# Side-chain edits in a nanobody against RsfS

A surface that mixes oily and polar groups poses an awkward chemical problem: a binder has to cover the first without stranding the second away from water. The site considered here, on the ribosomal silencing factor RsfS from Bacteroidota, was of that kind, with aromatic, aliphatic and acidic side chains spread over strands, helices and loops.

Target sequence: MNQRLDVIVDAMQDIKAKNIVKIDLRKLTDRPTDFFVVCEGESVTQVASIADNIQMRLKRELSEHPKSVNGGLVAKWVCLDYFDTIIHVFYPETRAFYELEDLWSDGEFTTYEDV

The binder was a nanobody (VHH) of 126 residues.

Starting sequence: QVQLQESGGGLVQPGGSLRLSCAASGFTVSDYLMYWVRQAPEKGLEWVSTINGPIDHTYYKDSVKGRFTVSRDNAKNTLYLQMNSLKPEDAAQYYCAKVRQGGGGGGGRGINFGYRGQGTQVTVSS

Backbone model:
Amino acid sequence: MNQRLDVIVDAMQDIKAKNIVKIDLRKLTDRPTDFFVVCEGESVTQVASIADNIQMRLKRELSEHPKSVNGGLVAKWVCLDYFDTIIHVFYPETRAFYELEDLWSDGEFTTYEDV
Amino acid sequence: QVQLQESGGGLVQPGGSLRLSCAASGFTVSDYLMYWVRQAPEKGLEWVSTINGPIDHTYYKDSVKGRFTVSRDNAKNTLYLQMNSLKPEDAAQYYCAKVRQGGGGGGGRGINFGYRGQGTQVTVSS
């Protein structure tokens, strides 16, 4: 089923990511990917830790590697591209500035509880 | 004042290549999400590709993946679209676009492209 998405969200929660949102784009004909998964870390160090944990969990549990990893501490934003799923980990002010979710508001949104 | 100027369109045979340019002024291209969109006769605007300037990450619609490449030259503040293996269905007026922050709307079809240039025509003859 969506085993990859479950691992991603659980990996975010492991590192106490906040405001976790999944955007399902599969009903759109003009889409960049099937899913976005977005969250934030409260420091740039936590942003990096969340991104590292997602990569480690996907590698170890599902043998999956990203197509690319973009961003970092200077951007205060990490993007993990897993082909049909793109993961964004933001510092909160950066998330608010770019409003990425608003650009894809026609998708189906799922919010996840902070842990 | 934000201005965008597209160039590089023309007439090409199926399978051919073109490189479109988008010269920007009034803002720094690398600080924003930038888009290539196109419009065929009697059709609405169609999203083609995005470059996420701050992290240099790119997205493409499925039908152009592997054939089109978006890139930029920060020194010239210019966005590019390299189009290879062109098909008749790629024929359209092509625009680069900058989204207004807080513009609302959805993916692809619902995105508010508040700033775009005059466009450049791509024609693919059979």

All structures and binding outcomes here came from computation, not experiment. Residues are numbered sequentially along each chain, without an antibody numbering scheme.

## Round 1: H57K

The predicted consequence of H57K for complex formation was a large loss. In the binder's CDR2, His57 had rested against target Asn70, Cys79, Asp81 and Ile86 and formed a hydrogen bond with Asp81. Lysine might seem a natural partner for that acid, but the variant could not be placed reliably on the target. A flexible, charged chain was probably a poor substitute for a ring lying across the strands. The starting design was kept.

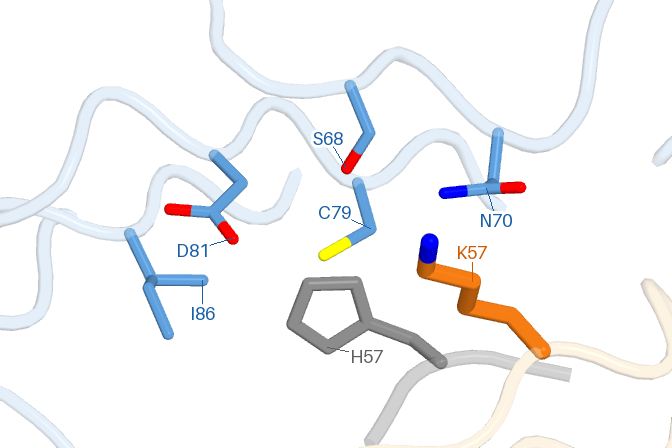
H57K beside target Asn70, Cys79, Asp81 and Ile86, with the old side chain in gray, the new one in orange and target residues in blue. Dashes in these pictures mark polar contacts in a single prediction; the discussion ignores those that don't recur across predictions.

## Round 2: Q101L

Engineered into the starting design, Q101L sharply loosened predicted binding and was dropped. Gln101 in the binder's CDR3 had leaned on target Phe97. Leucine ordinarily suits an aromatic neighbour, yet no dependable bound arrangement emerged. The original contact did not explain the loss.

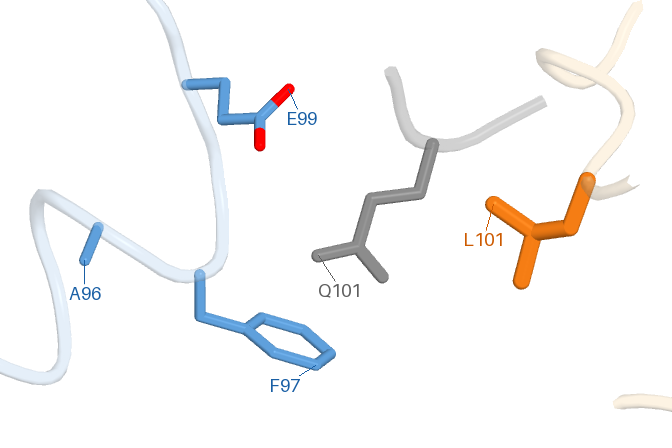
Q101L laid onto the earlier design's pose, near target Ala96, Phe97 and Glu99.

## Round 3: N52D

Incorporating N52D greatly reduced predicted affinity, so the starting design stood. The binder's CDR2 residue Asn52 had sat against target Trp77, and with aspartate the binding geometry became uncertain. Because the two side chains have nearly the same shape, the likely cost was a negative charge partly buried beside the indole ring.

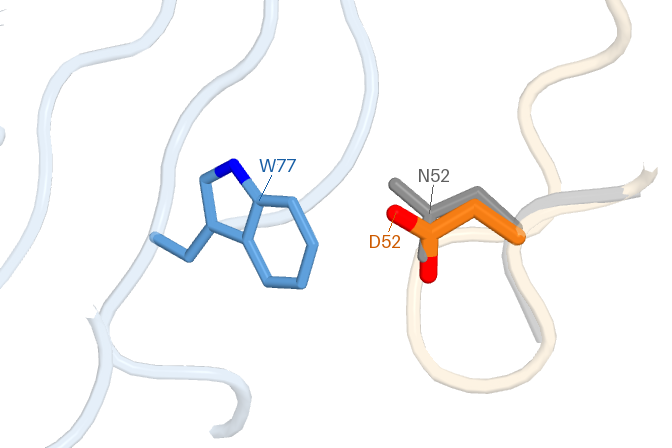
N52D superimposed on the earlier design's pose, beside target Trp77.

## Round 4: D31I/I111E

The binder with D31I/I111E roughly matched the starting design in predicted binding. In CDR1, Asp31 had only grazed target Tyr98, whereas Ile31 made a backbone hydrogen bond to it. In CDR3, Ile111 had brushed target Leu103, and Glu111 found no lasting partner. The backbone hydrogen bond from binder Gly105 to target Ser105 also disappeared. Small gains and losses may have cancelled, and neither edit was carried forward.

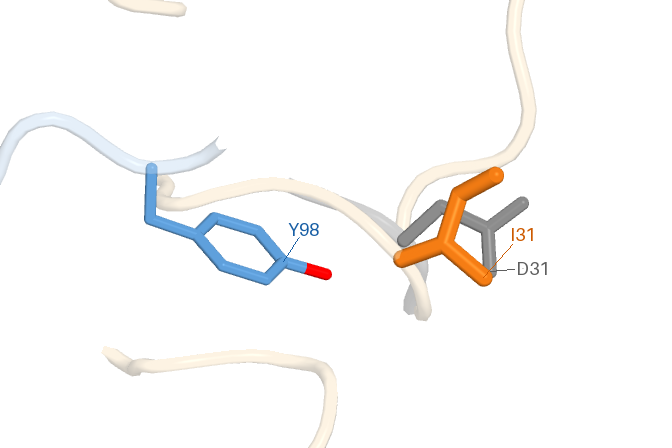
The D31I edit next to target Tyr98.

## Round 5: G107M/G110H

Set against the starting design, the G107M/G110H variant was predicted to bind about the same. The binder's Gly107 had shared a main-chain hydrogen bond with target Leu103, while Met107 lay against target Trp104 instead. Binder position 110, also in CDR3, made no persistent contact as either residue. Exchanging a hydrogen bond for nonpolar contact appeared to be an even trade, and the pair was set aside.

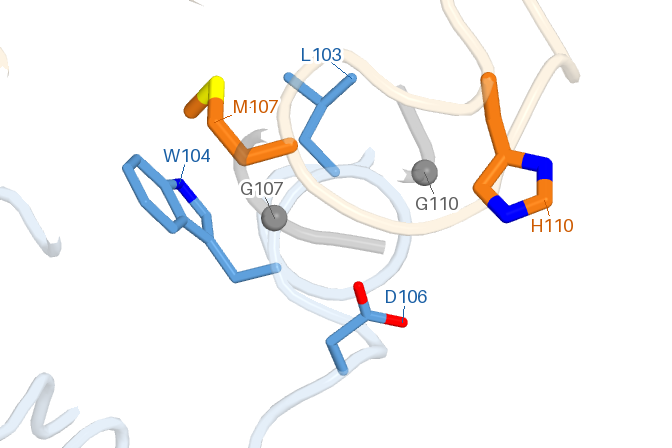
G107M/G110H with target Leu103, Trp104 and Asp106.

## Round 6: N52Y

The outcome of N52Y was a less stable predicted complex, and the edit was not kept. Where binder Asn52 had met only target Trp77, Tyr52 also reached target His88 and Leu100. Elsewhere, binder His57 lost touch with target Ile86, and binder Gly105 lost its hydrogen bond to target Ser105. The large ring may have been too bulky for this space, despite its wider reach.

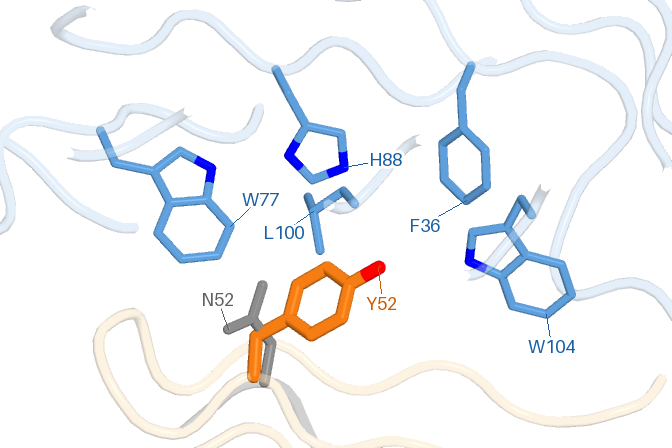
N52Y among target Phe36, Trp77, His88, Leu100 and Trp104.

## Round 7: N52L

For N52L, the computed effect on complex formation was a gain. Binder Leu52 lay against target Trp77, as asparagine had. The same contacts with target Ile86 and Ser105 lapsed as in the tyrosine variant, so those losses alone could not account for that result. Leucine plausibly suited the indole because it is nonpolar and close to asparagine in size, avoiding both the charge of aspartate and the bulk of tyrosine. This variant became the best design so far.

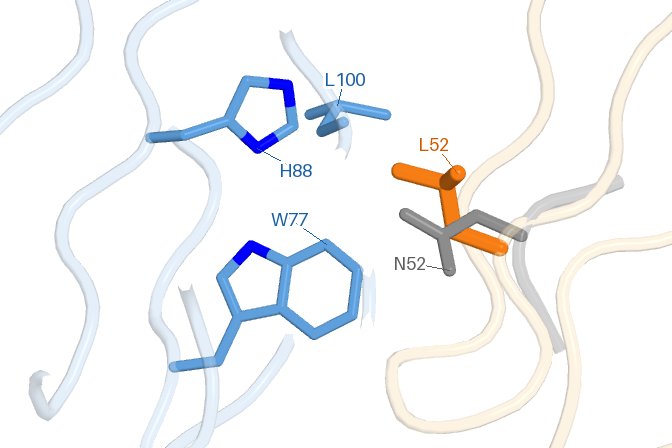
N52L with target Trp77, His88 and Leu100.

## Round 8: H57Y

Built into the best design so far, H57Y tightened predicted binding and was carried forward with N52L. Binder Tyr57 preserved histidine's contacts with target Asn70, Cys79 and Asp81, including the hydrogen bond to Asp81, and restored contact with target Ile86. The longer aromatic side chain seemed to cover more of the strands while still offering the acid a donor. Lysine had offered a donor but no flat surface.

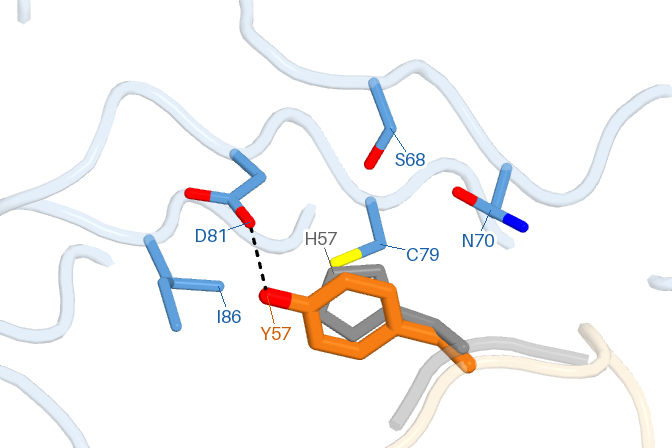
H57Y with target Ser68, Asn70, Cys79, Asp81 and Ile86.

## Round 9: G105H

Adding G105H left predicted affinity essentially unaltered. In the model of the best design so far, the binder's CDR3 residue Gly105 again had a backbone hydrogen bond to target Ser105. His105 gave this up and merely skimmed target Asp102, which suggested that the bond contributed little. Glycine was retained.

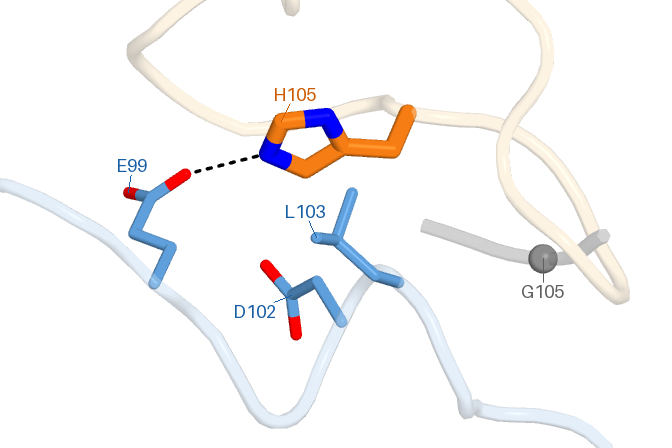
G105H near target Glu99, Asp102 and Leu103, with the old binder laid onto the new pose.

## Round 10: Y59M/V99T

The binder with Y59M/V99T was predicted to outbind the best design so far, and both edits were adopted. In CDR2, Met59 kept tyrosine's contacts with target Pro32, Phe36 and Ile86 but lacked its hydrogen bond to target His88. In CDR3, Val99 had lightly touched target Leu103, while Thr99 had no stable contact. A salt bridge also appeared between binder Arg109 and target Asp106. Flexible methionine may have fitted the nonpolar patch more easily, but neither edit was tried alone, so neither could take the credit.

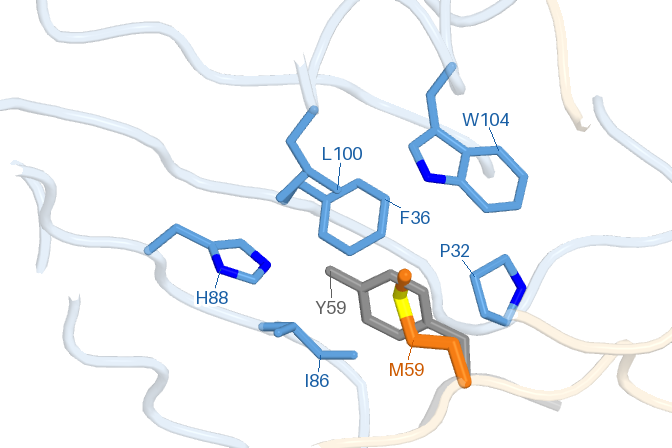
The Y59M edit with target Pro32, Phe36, Ile86 and His88.

## Round 11: T50L/I55W

Compared with the best design so far, the T50L/I55W variant was predicted to bind far more weakly and was discarded. Both edits lay in the binder's CDR2. Thr50 had made no sustained contact, and Leu50 only just reached target Leu103 and Trp104. Binder Trp55 still covered target Asn70, Gly71, Trp77 and Cys79, but the backbone hydrogen bonds from binder positions 55 and 56 to Asn70 were gone. Binder Leu33 and Pro54 also parted from target Tyr98. Added bulk probably displaced the loop, although the share due to each edit was unknown.

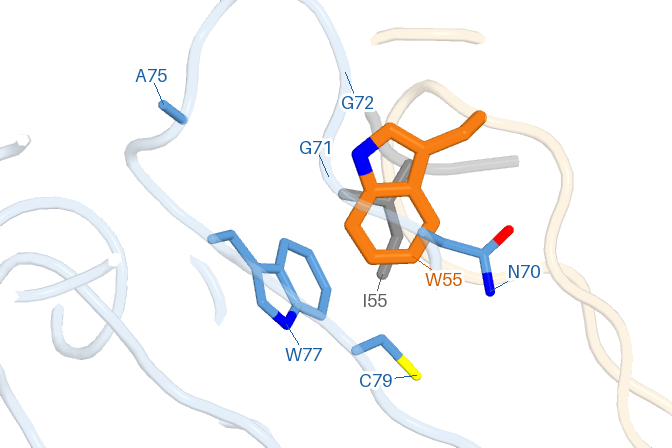
The I55W edit with target Asn70, Gly71, Trp77 and Cys79.

## Round 12: L52P

L52P strongly destabilized the modelled complex, so leucine stayed. Binder Pro52 still touched target Trp77, but nearby binder Ile55 lost its backbone hydrogen bond to target Asn70 and its packing against target Asn70 and Cys79. Proline restricts the backbone and lacks an amide hydrogen, so it may have reshaped CDR2. Nonpolar character alone was apparently not enough here.

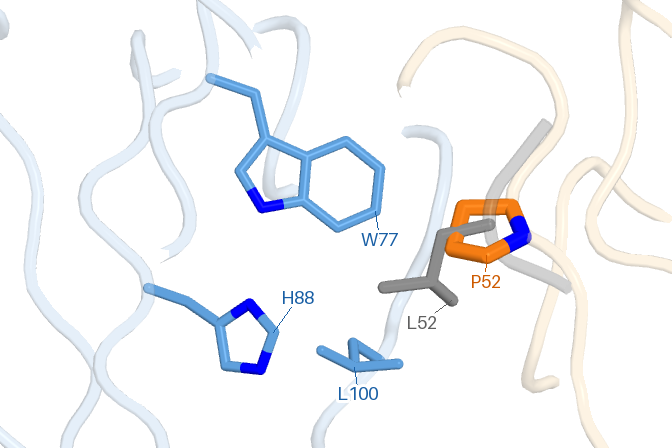
L52P beside target Trp77, His88 and Leu100.

## Round 13: P54W/Y57S

P54W/Y57S brought a large predicted loss in complex formation, and neither edit was kept. In the binder's CDR2, Pro54 had nestled against target Trp77 and Tyr98, while Tyr57 had spanned the strands and hydrogen-bonded to target Asp81. The variant had no trustworthy placement. Tryptophan could have crowded the aromatic residues, serine could have left the strands uncovered, or both could have contributed.

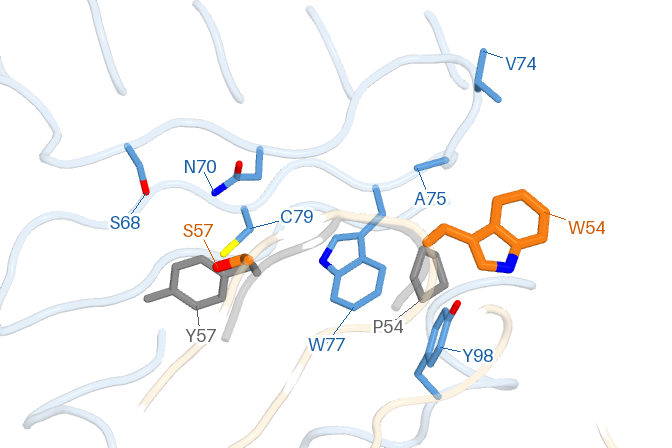
P54W/Y57S with target Asn70, Trp77, Cys79 and Tyr98.

## Round 14: I55R

Introduced into the best design so far, I55R severely loosened predicted binding and was rejected. Binder Ile55 had fitted against target Asn70, Gly71, Trp77 and Cys79, with its backbone hydrogen-bonded to Asn70. Arginine yielded no well-defined complex. Together with the earlier variant containing I55W, this suggested a preference for a compact, nonpolar side chain.

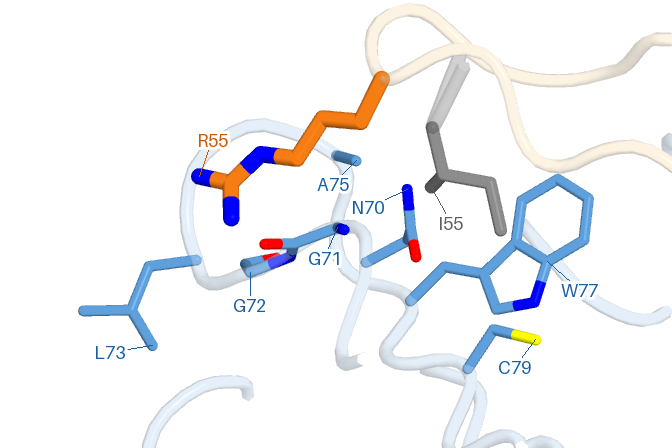
I55R laid onto the earlier design's pose, near target Asn70, Gly71, Trp77 and Cys79.

## Round 15: M59K

Incorporating M59K cut predicted affinity steeply, and methionine was retained. Binder Lys59 kept contact with target Pro32 and Ile86 and formed a salt bridge with target Asp81, but it lost target Phe36 and approached the like charge of target Lys67.

Other contacts shifted too. Binder Lys65 also neared target Lys67, and binder Trp47 left target Trp104 for target Asp30 and Arg31. Binder Tyr57 and Lys61 no longer rested on target Ile86 and Asp30, respectively. The new salt bridge apparently could not repay the repulsion and the cost of putting a charge on a nonpolar patch.

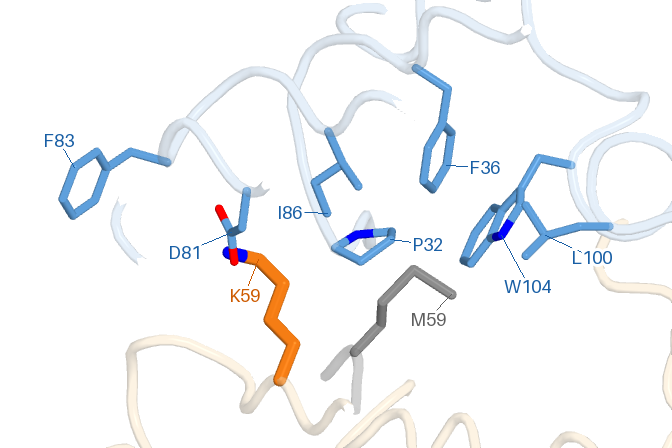
M59K with target Pro32, Phe36, Asp81 and Ile86.

## Round 16: R109G

The binder with R109G underperformed the best design so far in predicted binding and was not carried forward. Its CDR3 residue Arg109 had lain along target Leu103 and Trp104, made a main-chain hydrogen bond with Leu103 and paired with target Asp106. Gly109 offered only a backbone hydrogen bond to target Ser105. Arginine probably served both through its nonpolar stem and through its charged tip.

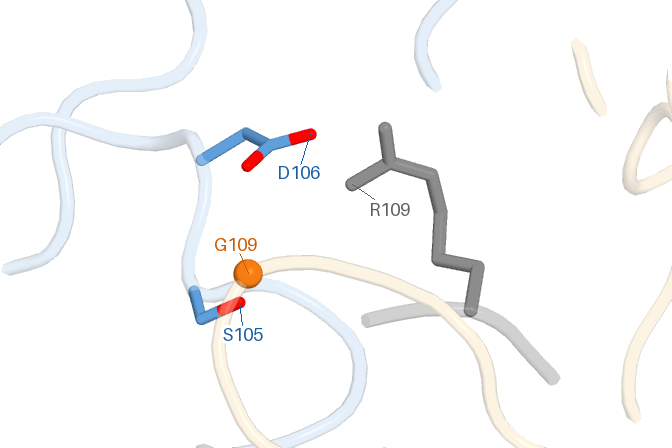
R109G near target Ser105 and Asp106, with the old binder laid onto the new pose.

## The final design

The best design overall was the one from round 10, carrying N52L/H57Y/Y59M/V99T. Its predicted binding was far better than that of the starting design, and its interface was modelled with confidence.

Final sequence: QVQLQESGGGLVQPGGSLRLSCAASGFTVSDYLMYWVRQAPEKGLEWVSTILGPIDYTMYKDSVKGRFTVSRDNAKNTLYLQMNSLKPEDAAQYYCAKTRQGGGGGGGRGINFGYRGQGTQVTVSS

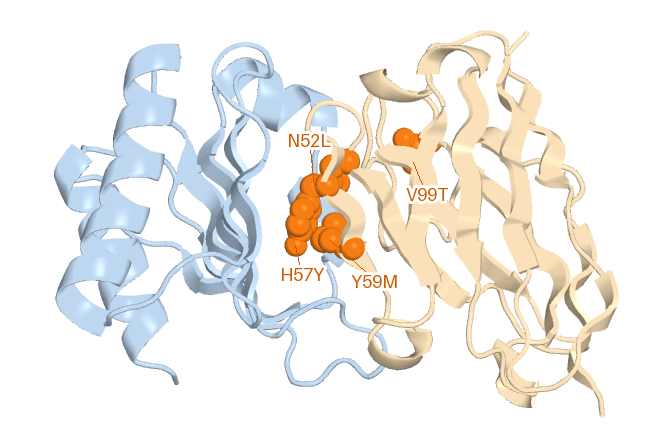
The whole final complex, with the target in pale blue, the binder in pale orange and the side chains of N52L/H57Y/Y59M/V99T as orange spheres.

## What this target wants from a binder

The predictions favored an interface centred on CDR2, fitted closely over the target's strands. On the binder, that meant medium-sized aliphatic residues at 52 and 55 against target Trp77, with Pro54 alongside and the backbone of 55 and 56 hydrogen-bonded to target Asn70. Binder position 57 did best as an aromatic ring able to hydrogen-bond to target Asp81, and position 59 as an uncharged side chain over target Pro32, Phe36 and Ile86.

Beyond CDR2, binder Trp47 contacted target Pro32 and Trp104 from the framework. In CDR3, the predictions favored Arg109 beside target Leu103, Trp104 and Asp106, and glutamine over leucine at binder position 101 for reasons that remained unclear. The edits tried at binder positions 31, 105, 107, 110 and 111 made little net difference.

The changes predicted to be worth avoiding were charge at binder positions 52, 55, 57 or 59, proline or a large ring at 52, and probably extra bulk elsewhere in CDR2. A new contact or salt bridge did not by itself improve predicted binding.